Scientist: The target is the relaxosome protein TraY from Gammaproteobacteria, possibly just one domain of it. The site is a largely helical surface with both nonpolar and charged side chains.

The target sequence is: MQTPKRTTMAVTAERKLKLERMAIDASQKAGRQITWTDIVNHLIDDYAKDAADELMERAKIEHDIITAHHR

The starting minibinder, 79 residues long, is: MSKYFEQVMNNPEFRKIAERIAELRRILKDNPDDEEAQDELMEALNAFADLFEKELGEDDPIEALKALAHLIAYLELNS

Computed backbone of the complex, before any changes:
């Protein structure tokens, strides 16, 4: 009975529960309230900063290649 | 950079979800206690991860989050 098609709602509930458990664990370790949105936003900010740095570095390399090619 | 970035960038469904996530993050920065926006953000994050697994076969949520963050960074630089 528990194997009807996996649904978006069932997968969504599982992910939500995991995020909320992570926030509880982090709150206990930090000694202050940390929400699941705090965790997700921190990860997004860190990964986005790294990605933005890499995108700008690739643009610099492409410019150097173009400049060398035109000479 | 996420190894899935070009695939998510070239798919407008991923871009639409990422734009919604970015908007919800701005709303929550101004009003962190907005429970409706919190629920909508959770739903949008799960929608991205579900589409990511469906289209790319990757079920690791960290990989989905990395691809999302790369897409958000790209959209911010090209706005």
């Amino acid at each position: 009975m528990q194997t009807p098609k996996r649904t978006t709602m069932a997968v969504t509930a599982e992910r939500k529960l995991k995020l909320e458990r992570m926030a509880i664990d982090a709150s206990q370790k930090a000694g202050r309230q940390i929400t699941w949105t705090d965790i997700v936003n921190h990860l997004i900010d860190d990964y986005a900063k790294d990605a933005a740095d890499e995108l700008m570095e690739r643009a610099k390399i492409e410019h150097d290649i173009i400049t060398a090619h035109h000479r | 950079m996420s190894k899935y970035f070009e695939q998510v960038m070239n798919n407008p469904e991923f871009r639409k979800i990422a734009e919604r996530i970015a908007e919800l993050r701005r709303i929550l920065k101004d009003n962190p206690d907005d429970e409706e926006a919190q629920d909508e953000l959770m739903e949008a994050l799960n929608a991205f991860a579900d589409l990511f697994e469906k289209e790319l076969g990757e079920d690791d949520p960290i990989e989905a989050l990395k691809a999302l963050a790369h897409l958000i960074a790209y959209l911010e630089l090209n706005s």

Colleague: Every structure here, like every gain, loss or neutral result, is a computed estimate rather than a measurement. Each design is compared with the parent, meaning the best design so far.

Scientist: What do N46M, A49L and D50A do in the binder's third helix?

Colleague: Together they are predicted to be tolerated, without gain, so the parent stays. Binder Met46 lies against target Thr12 and Arg15, as the asparagine does. Binder Leu49 and Ala50 only graze that arginine, giving up packing and a salt bridge, and binder Leu65 loses target Ile44 and Leu43. The contacts don't explain why these losses cost so little.

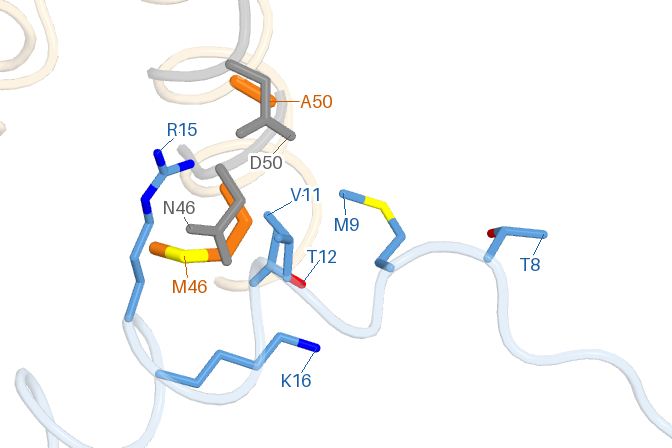
N46M and D50A near target Thr12 and Arg15, with old side chains gray, new ones orange and target residues blue. Throughout, dashed lines are the polar contacts of just the one model drawn; the text counts only contacts that most of the models share.

Scientist: And R25L, in the second helix?

Colleague: That is expected to hurt, and the arginine stays. Binder Arg25 hydrogen-bonds to target Asn41, rests against Ile44 and forms a salt bridge with Asp45. Leucine can make neither polar interaction, which may explain the loss, though its own placement is uncertain.

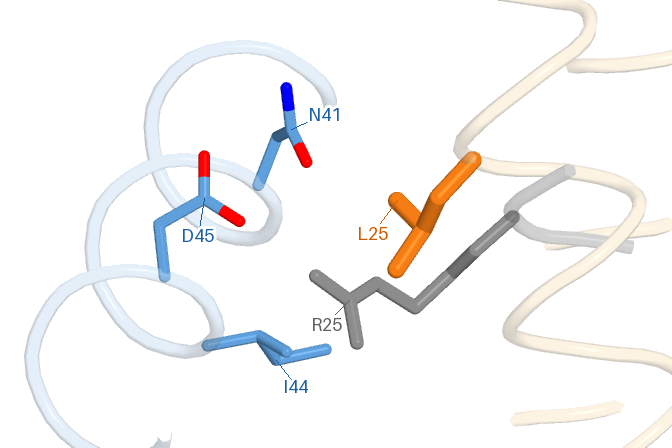
R25L beside target Asn41, Ile44 and Asp45.

Scientist: What about N46D alone?

Colleague: It is predicted to be neutral and isn't kept. Binder Asn46 sits against target Thr12 and Arg15. Aspartate, similar in shape but negatively charged, hydrogen-bonds to the threonine and forms a salt bridge with the arginine. The cost of stripping water from a charge may offset those bonds.

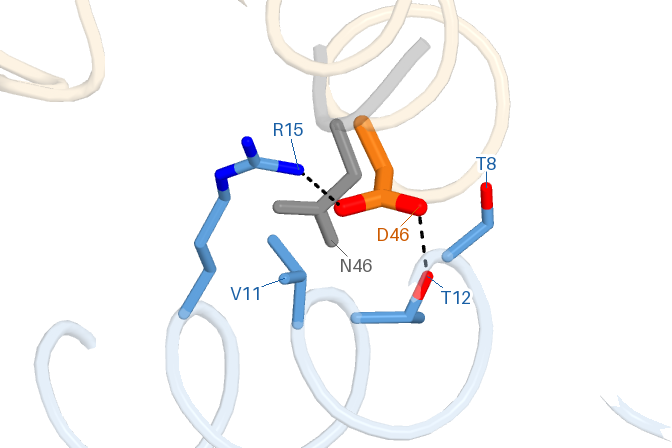
N46D with target Thr8, Val11, Thr12 and Arg15.

Scientist: Suppose we combine M1S at the amino terminus with I62F and H70W in the fourth helix.

Colleague: This design is expected to help greatly and becomes the parent. Where binder Ile62 only brushes target Tyr47, phenylalanine settles against target Lys18, Met22 and Leu43. Binder Trp70 keeps histidine's contact with target Ala51 and extends across Glu54, Leu55 and Arg58. Binder Ser1 gives up methionine's packing and backbone hydrogen bond with target Glu54. The larger rings plausibly bury more surface, including the carbon stems of charged side chains, but no single change can take the credit.

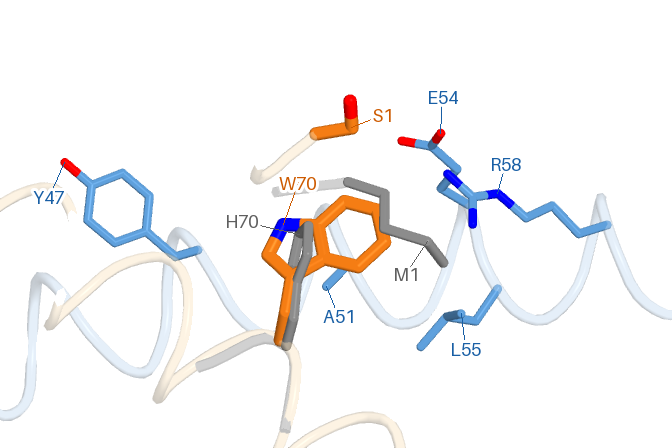
H70W and M1S with target Ala51, Glu54, Leu55 and Arg58.

Scientist: How do M42T in the third helix and W70D and L77R in the fourth fare?

Colleague: They are predicted to be severely damaging and are dropped. In the parent, Met42 contacts target Lys16, Leu19 and Trp36, while binder Trp70 and Leu77 cover the region around target Leu55. None of the replacements can be placed reliably. Putting polar or charged groups at these packing positions probably removes much hydrophobic burial.

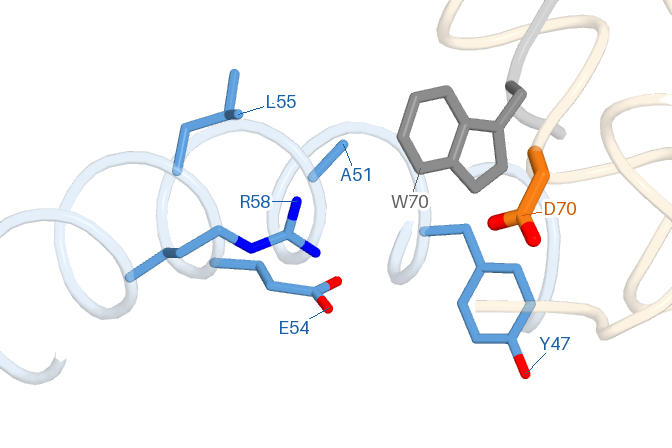
W70D near target Ala51, Glu54, Leu55 and Arg58.

Scientist: What does N46D do on this parent?

Colleague: Here it is expected to hurt, so asparagine remains. Binder Asn46 now hydrogen-bonds to target Arg15 and touches Thr12. Aspartate again bonds to both and also touches target Val11, so the contacts offer no clear explanation. The same change can fare differently on different parents.

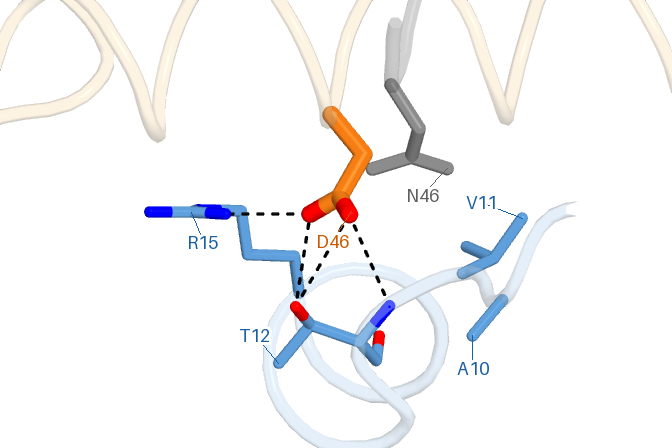
N46D beside target Val11, Thr12 and Arg15.

Scientist: And P61L, early in the fourth helix?

Colleague: The change is predicted to be advantageous and is carried forward. Binder Pro61 hardly reaches target Arg15 and Lys18, whereas leucine fits against Arg15 and Leu19. Elsewhere, binder Asp59 gains a salt bridge to target Arg6, and binder Leu65 loses its packing with target Leu43 and Ile44. Leucine's longer reach may extend the nonpolar patch beside binder Phe62.

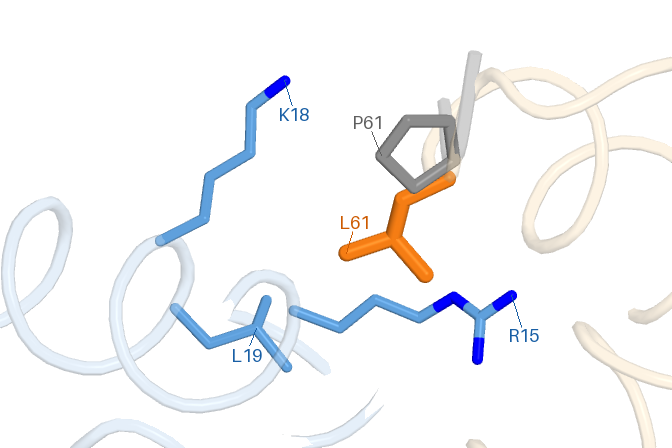
P61L with target Arg15, Lys18 and Leu19.

Scientist: What happens with N46Y?

Colleague: It is predicted to be damaging, and the parent stands. Tyrosine lies against target Arg15 and Leu19 and hydrogen-bonds to the arginine's backbone, but gives up asparagine's contact with target Thr12. Binder Phe5, Glu6 and Ala49 also lose their respective contacts with target Leu55, Arg58 and Arg15. Accommodating the ring may shift the whole binder.

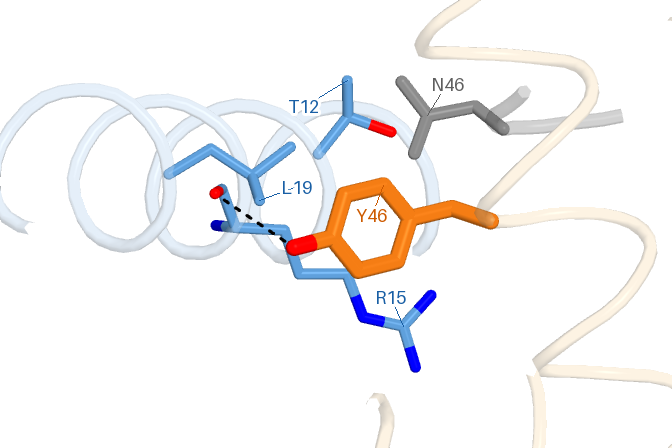
N46Y near target Thr12, Arg15 and Leu19.

Scientist: Take one change in each helix, in order: M9K, L24I, M42F and L65I.

Colleague: That set is expected to help, and all four enter the parent. Binder Phe42 keeps methionine's contacts with target Lys16, Leu19 and Trp36 and adds Thr12 and Arg15. Binder Ile65 rests on target Leu43, which the leucine only skims. Binder positions 9 and 24 make no lasting target contact before or after. Packing also grows at target Thr37 and Asn41, while contacts with Arg58 are lost. The ring's wider coverage is a plausible contributor, though it isn't isolated.

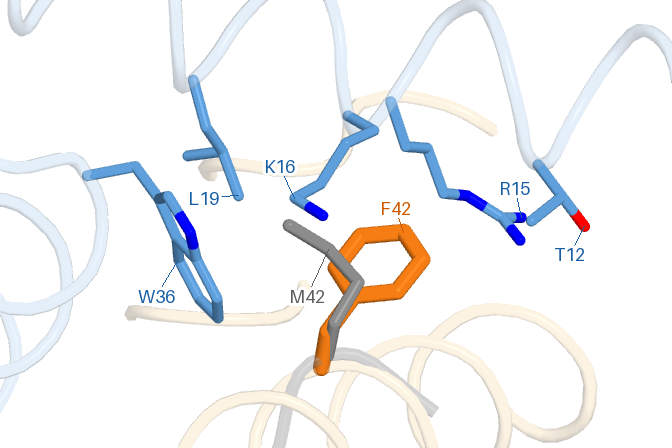
M42F among target Thr12, Arg15, Lys16, Leu19 and Trp36.

Scientist: How about Q38M in the third helix, with L68F and I72A in the fourth?

Colleague: They are predicted to be tolerated, but aren't adopted. Binder position 38 still meets target Thr37, and position 68 still meets target Ile44, while shortening binder Ile72 removes only a glancing contact. With some packing rearranged elsewhere, the new side chains seem to do much the same job as the old.

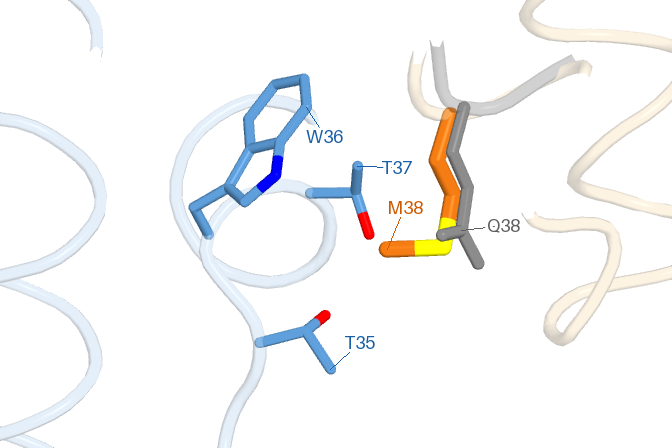
Q38M beside target Thr35, Trp36 and Thr37.

Scientist: What of F42L, N46G and A49Y in the third helix, plus L61W?

Colleague: This combination is expected to hurt badly and is discarded. Binder Leu42 lacks phenylalanine's contacts with target Arg15 and Leu19, and binder Trp61 also lets go of that leucine. Glycine loses asparagine's hydrogen bonds to target Thr12 and Arg15 and may loosen the helix. Binder Tyr49 meets the arginine just as alanine does, while binder Glu53 loses its salt bridge there. Uncovering target Leu19 could be part of the cost.

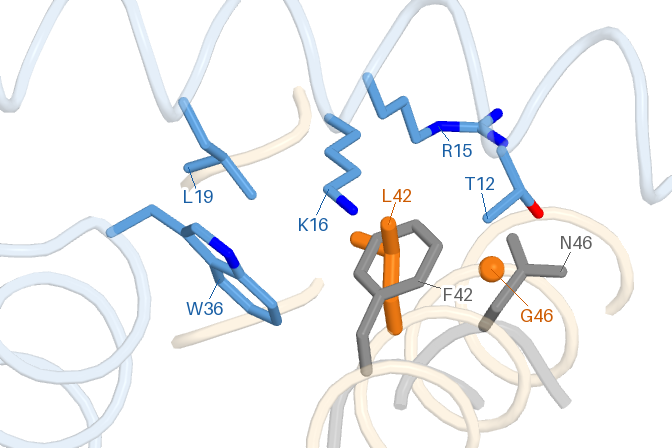
F42L and N46G with target Thr12, Arg15, Leu19 and Trp36.

Scientist: And L41F, in the third helix?

Colleague: It is expected to make little difference, so leucine stays. Binder Leu41 contacts target Trp36 and Thr37, and phenylalanine adds target Val40 and Asn41. Meanwhile binder Ile65 trades target Leu43 for Val40. Touching more of the target need not improve a design.

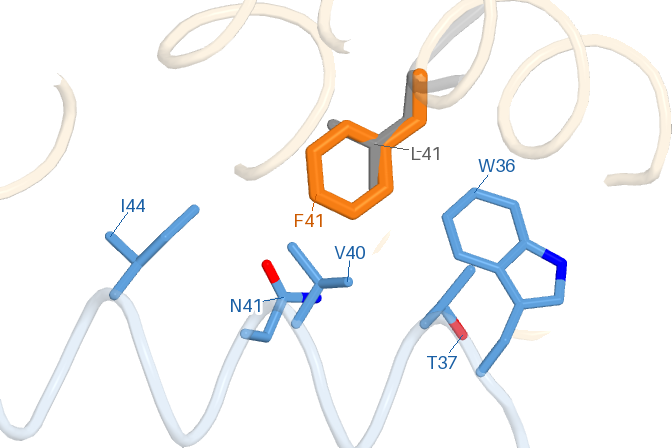
L41F near target Trp36, Thr37, Val40 and Asn41.

Scientist: What follows from Q38D, with A69Y and Y74M in the fourth helix?

Colleague: The design is predicted to be strongly damaging, leaving the parent in place. Binder Asp38 keeps little of glutamine's contact with target Thr37. Binder Ala69 nestles among target Ile44, Tyr47 and Ala48, but tyrosine loses Ile44. Binder position 74 only grazes target Leu55 either way. Binder Phe62 and Ile65 both leave target Leu43, suggesting that the tyrosine wedges the helices apart, although the new charge may matter too.

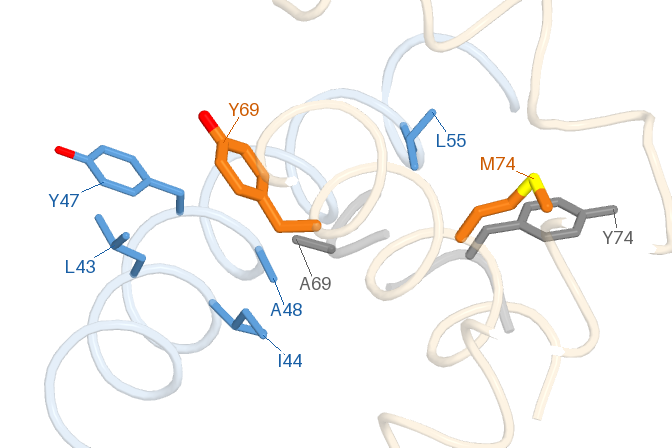
A69Y and Y74M with target Ile44, Tyr47, Ala48 and Leu55.

Scientist: How does L56F, in the third helix, compare?

Colleague: It is predicted to be neutral, and the parent is unchanged. Neither side chain makes sustained contact with the target, so the ring presumably has nothing to add to the interface.

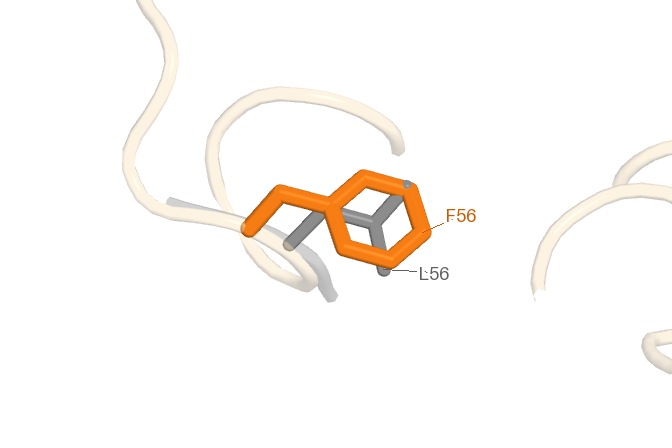
L56F, with no target residue near enough to be drawn.

Scientist: Suppose L61P, I62's return through F62I, and W70H restore those starting residues.

Colleague: Reverting them is expected to hurt, so it isn't carried forward. Binder Pro61 and Ile62 make only faint contacts, giving up the packing around target Leu19, Met22 and Leu43. Binder His70 retains target Ala51 and Leu55 but loses Glu54, which now hydrogen-bonds to binder Ser1. This supports the larger side chains as a group, without separating their contributions.

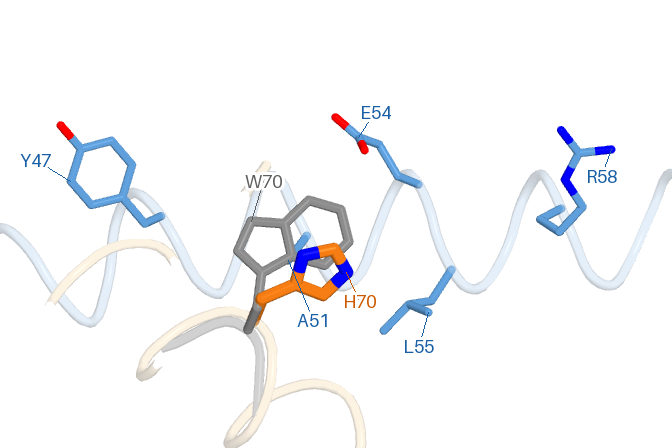
W70H beside target Ala51, Glu54 and Leu55.

Scientist: What if L41F comes with V8A in the first helix and F52M in the third?

Colleague: These changes are predicted to be tolerated, and the parent stays. Binder positions 8 and 52 have no stable target contact in either form. Binder Phe41 reaches beyond leucine's partners to target Val40, Asn41 and Ile44, and binder Glu6 regains its salt bridge with target Arg58. Why that brings no benefit is unclear.

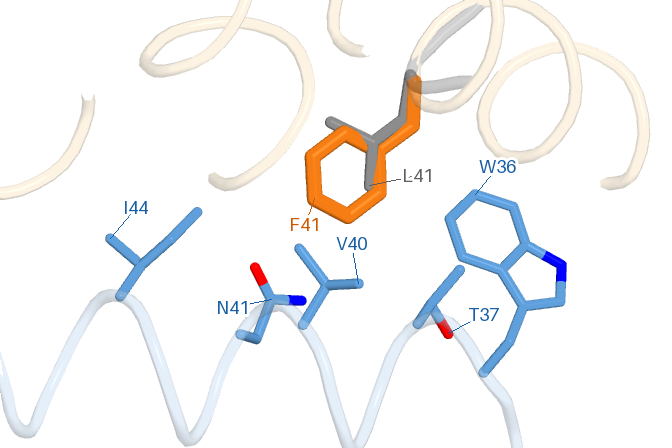
L41F with target Trp36, Thr37, Val40, Asn41 and Ile44.

Scientist: And D50N, in the third helix?

Colleague: No real effect is expected, and aspartate is retained. The salt bridge from binder Asp50 to target Arg15 becomes a hydrogen bond. The charge seems dispensable, perhaps because binder Glu53 also pairs with that arginine.

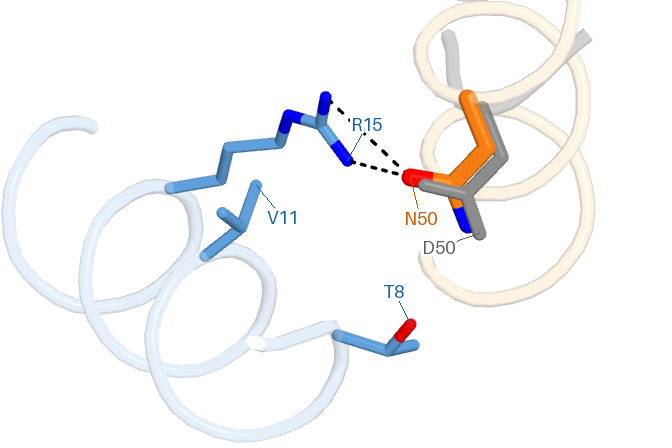
D50N near target Thr8, Val11 and Arg15.

Scientist: Which design is best overall?

Colleague: The one carrying M1S, M9K, L24I, M42F, P61L, I62F, L65I and H70W. Together these are predicted to be highly advantageous over the start, and the interface is modelled with confidence.

Its sequence is: SSKYFEQVKNNPEFRKIAERIAEIRRILKDNPDDEEAQDELFEALNAFADLFEKELGEDDLFEAIKALAWLIAYLELNS

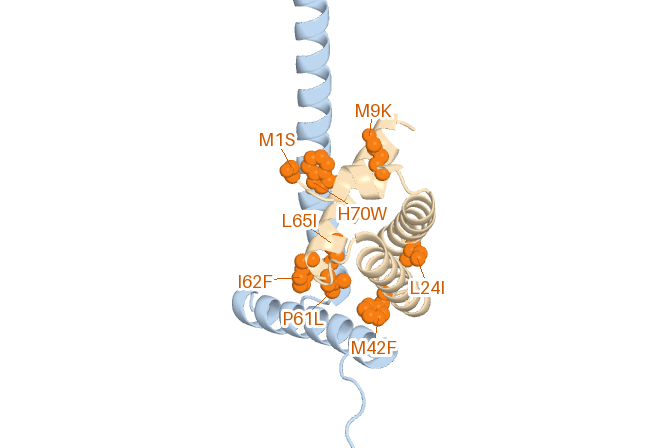
The whole final complex, with the target pale blue, the binder pale orange and side chains that differ from the start as orange spheres.

Scientist: So what does this target want from a binder?

Colleague: The predictions favor broad nonpolar coverage from the binder's third and fourth helices. Binder Phe42, Leu61 and Phe62 surround target Leu19, binder Ile65 meets target Leu43, and binder Trp70 and Leu77 cover target Leu55. Of these, only Leu61 is supported by a single change; the others are judged in groups.

They also favor particular polar partners: binder Arg25 facing target Asn41 and Asp45, and binder Asn46 beside target Thr12 and Arg15. Binder position 50 can do without its charge, and positions 41 and 56 accept leucine or phenylalanine.

They argue against leucine at binder position 25 and against tyrosine at 46, where aspartate is neutral at best. With less certainty, since the changes come in groups, they favor keeping binder Ala69 small and avoiding smaller or polar replacements at the nonpolar positions around target Leu19 and Leu55.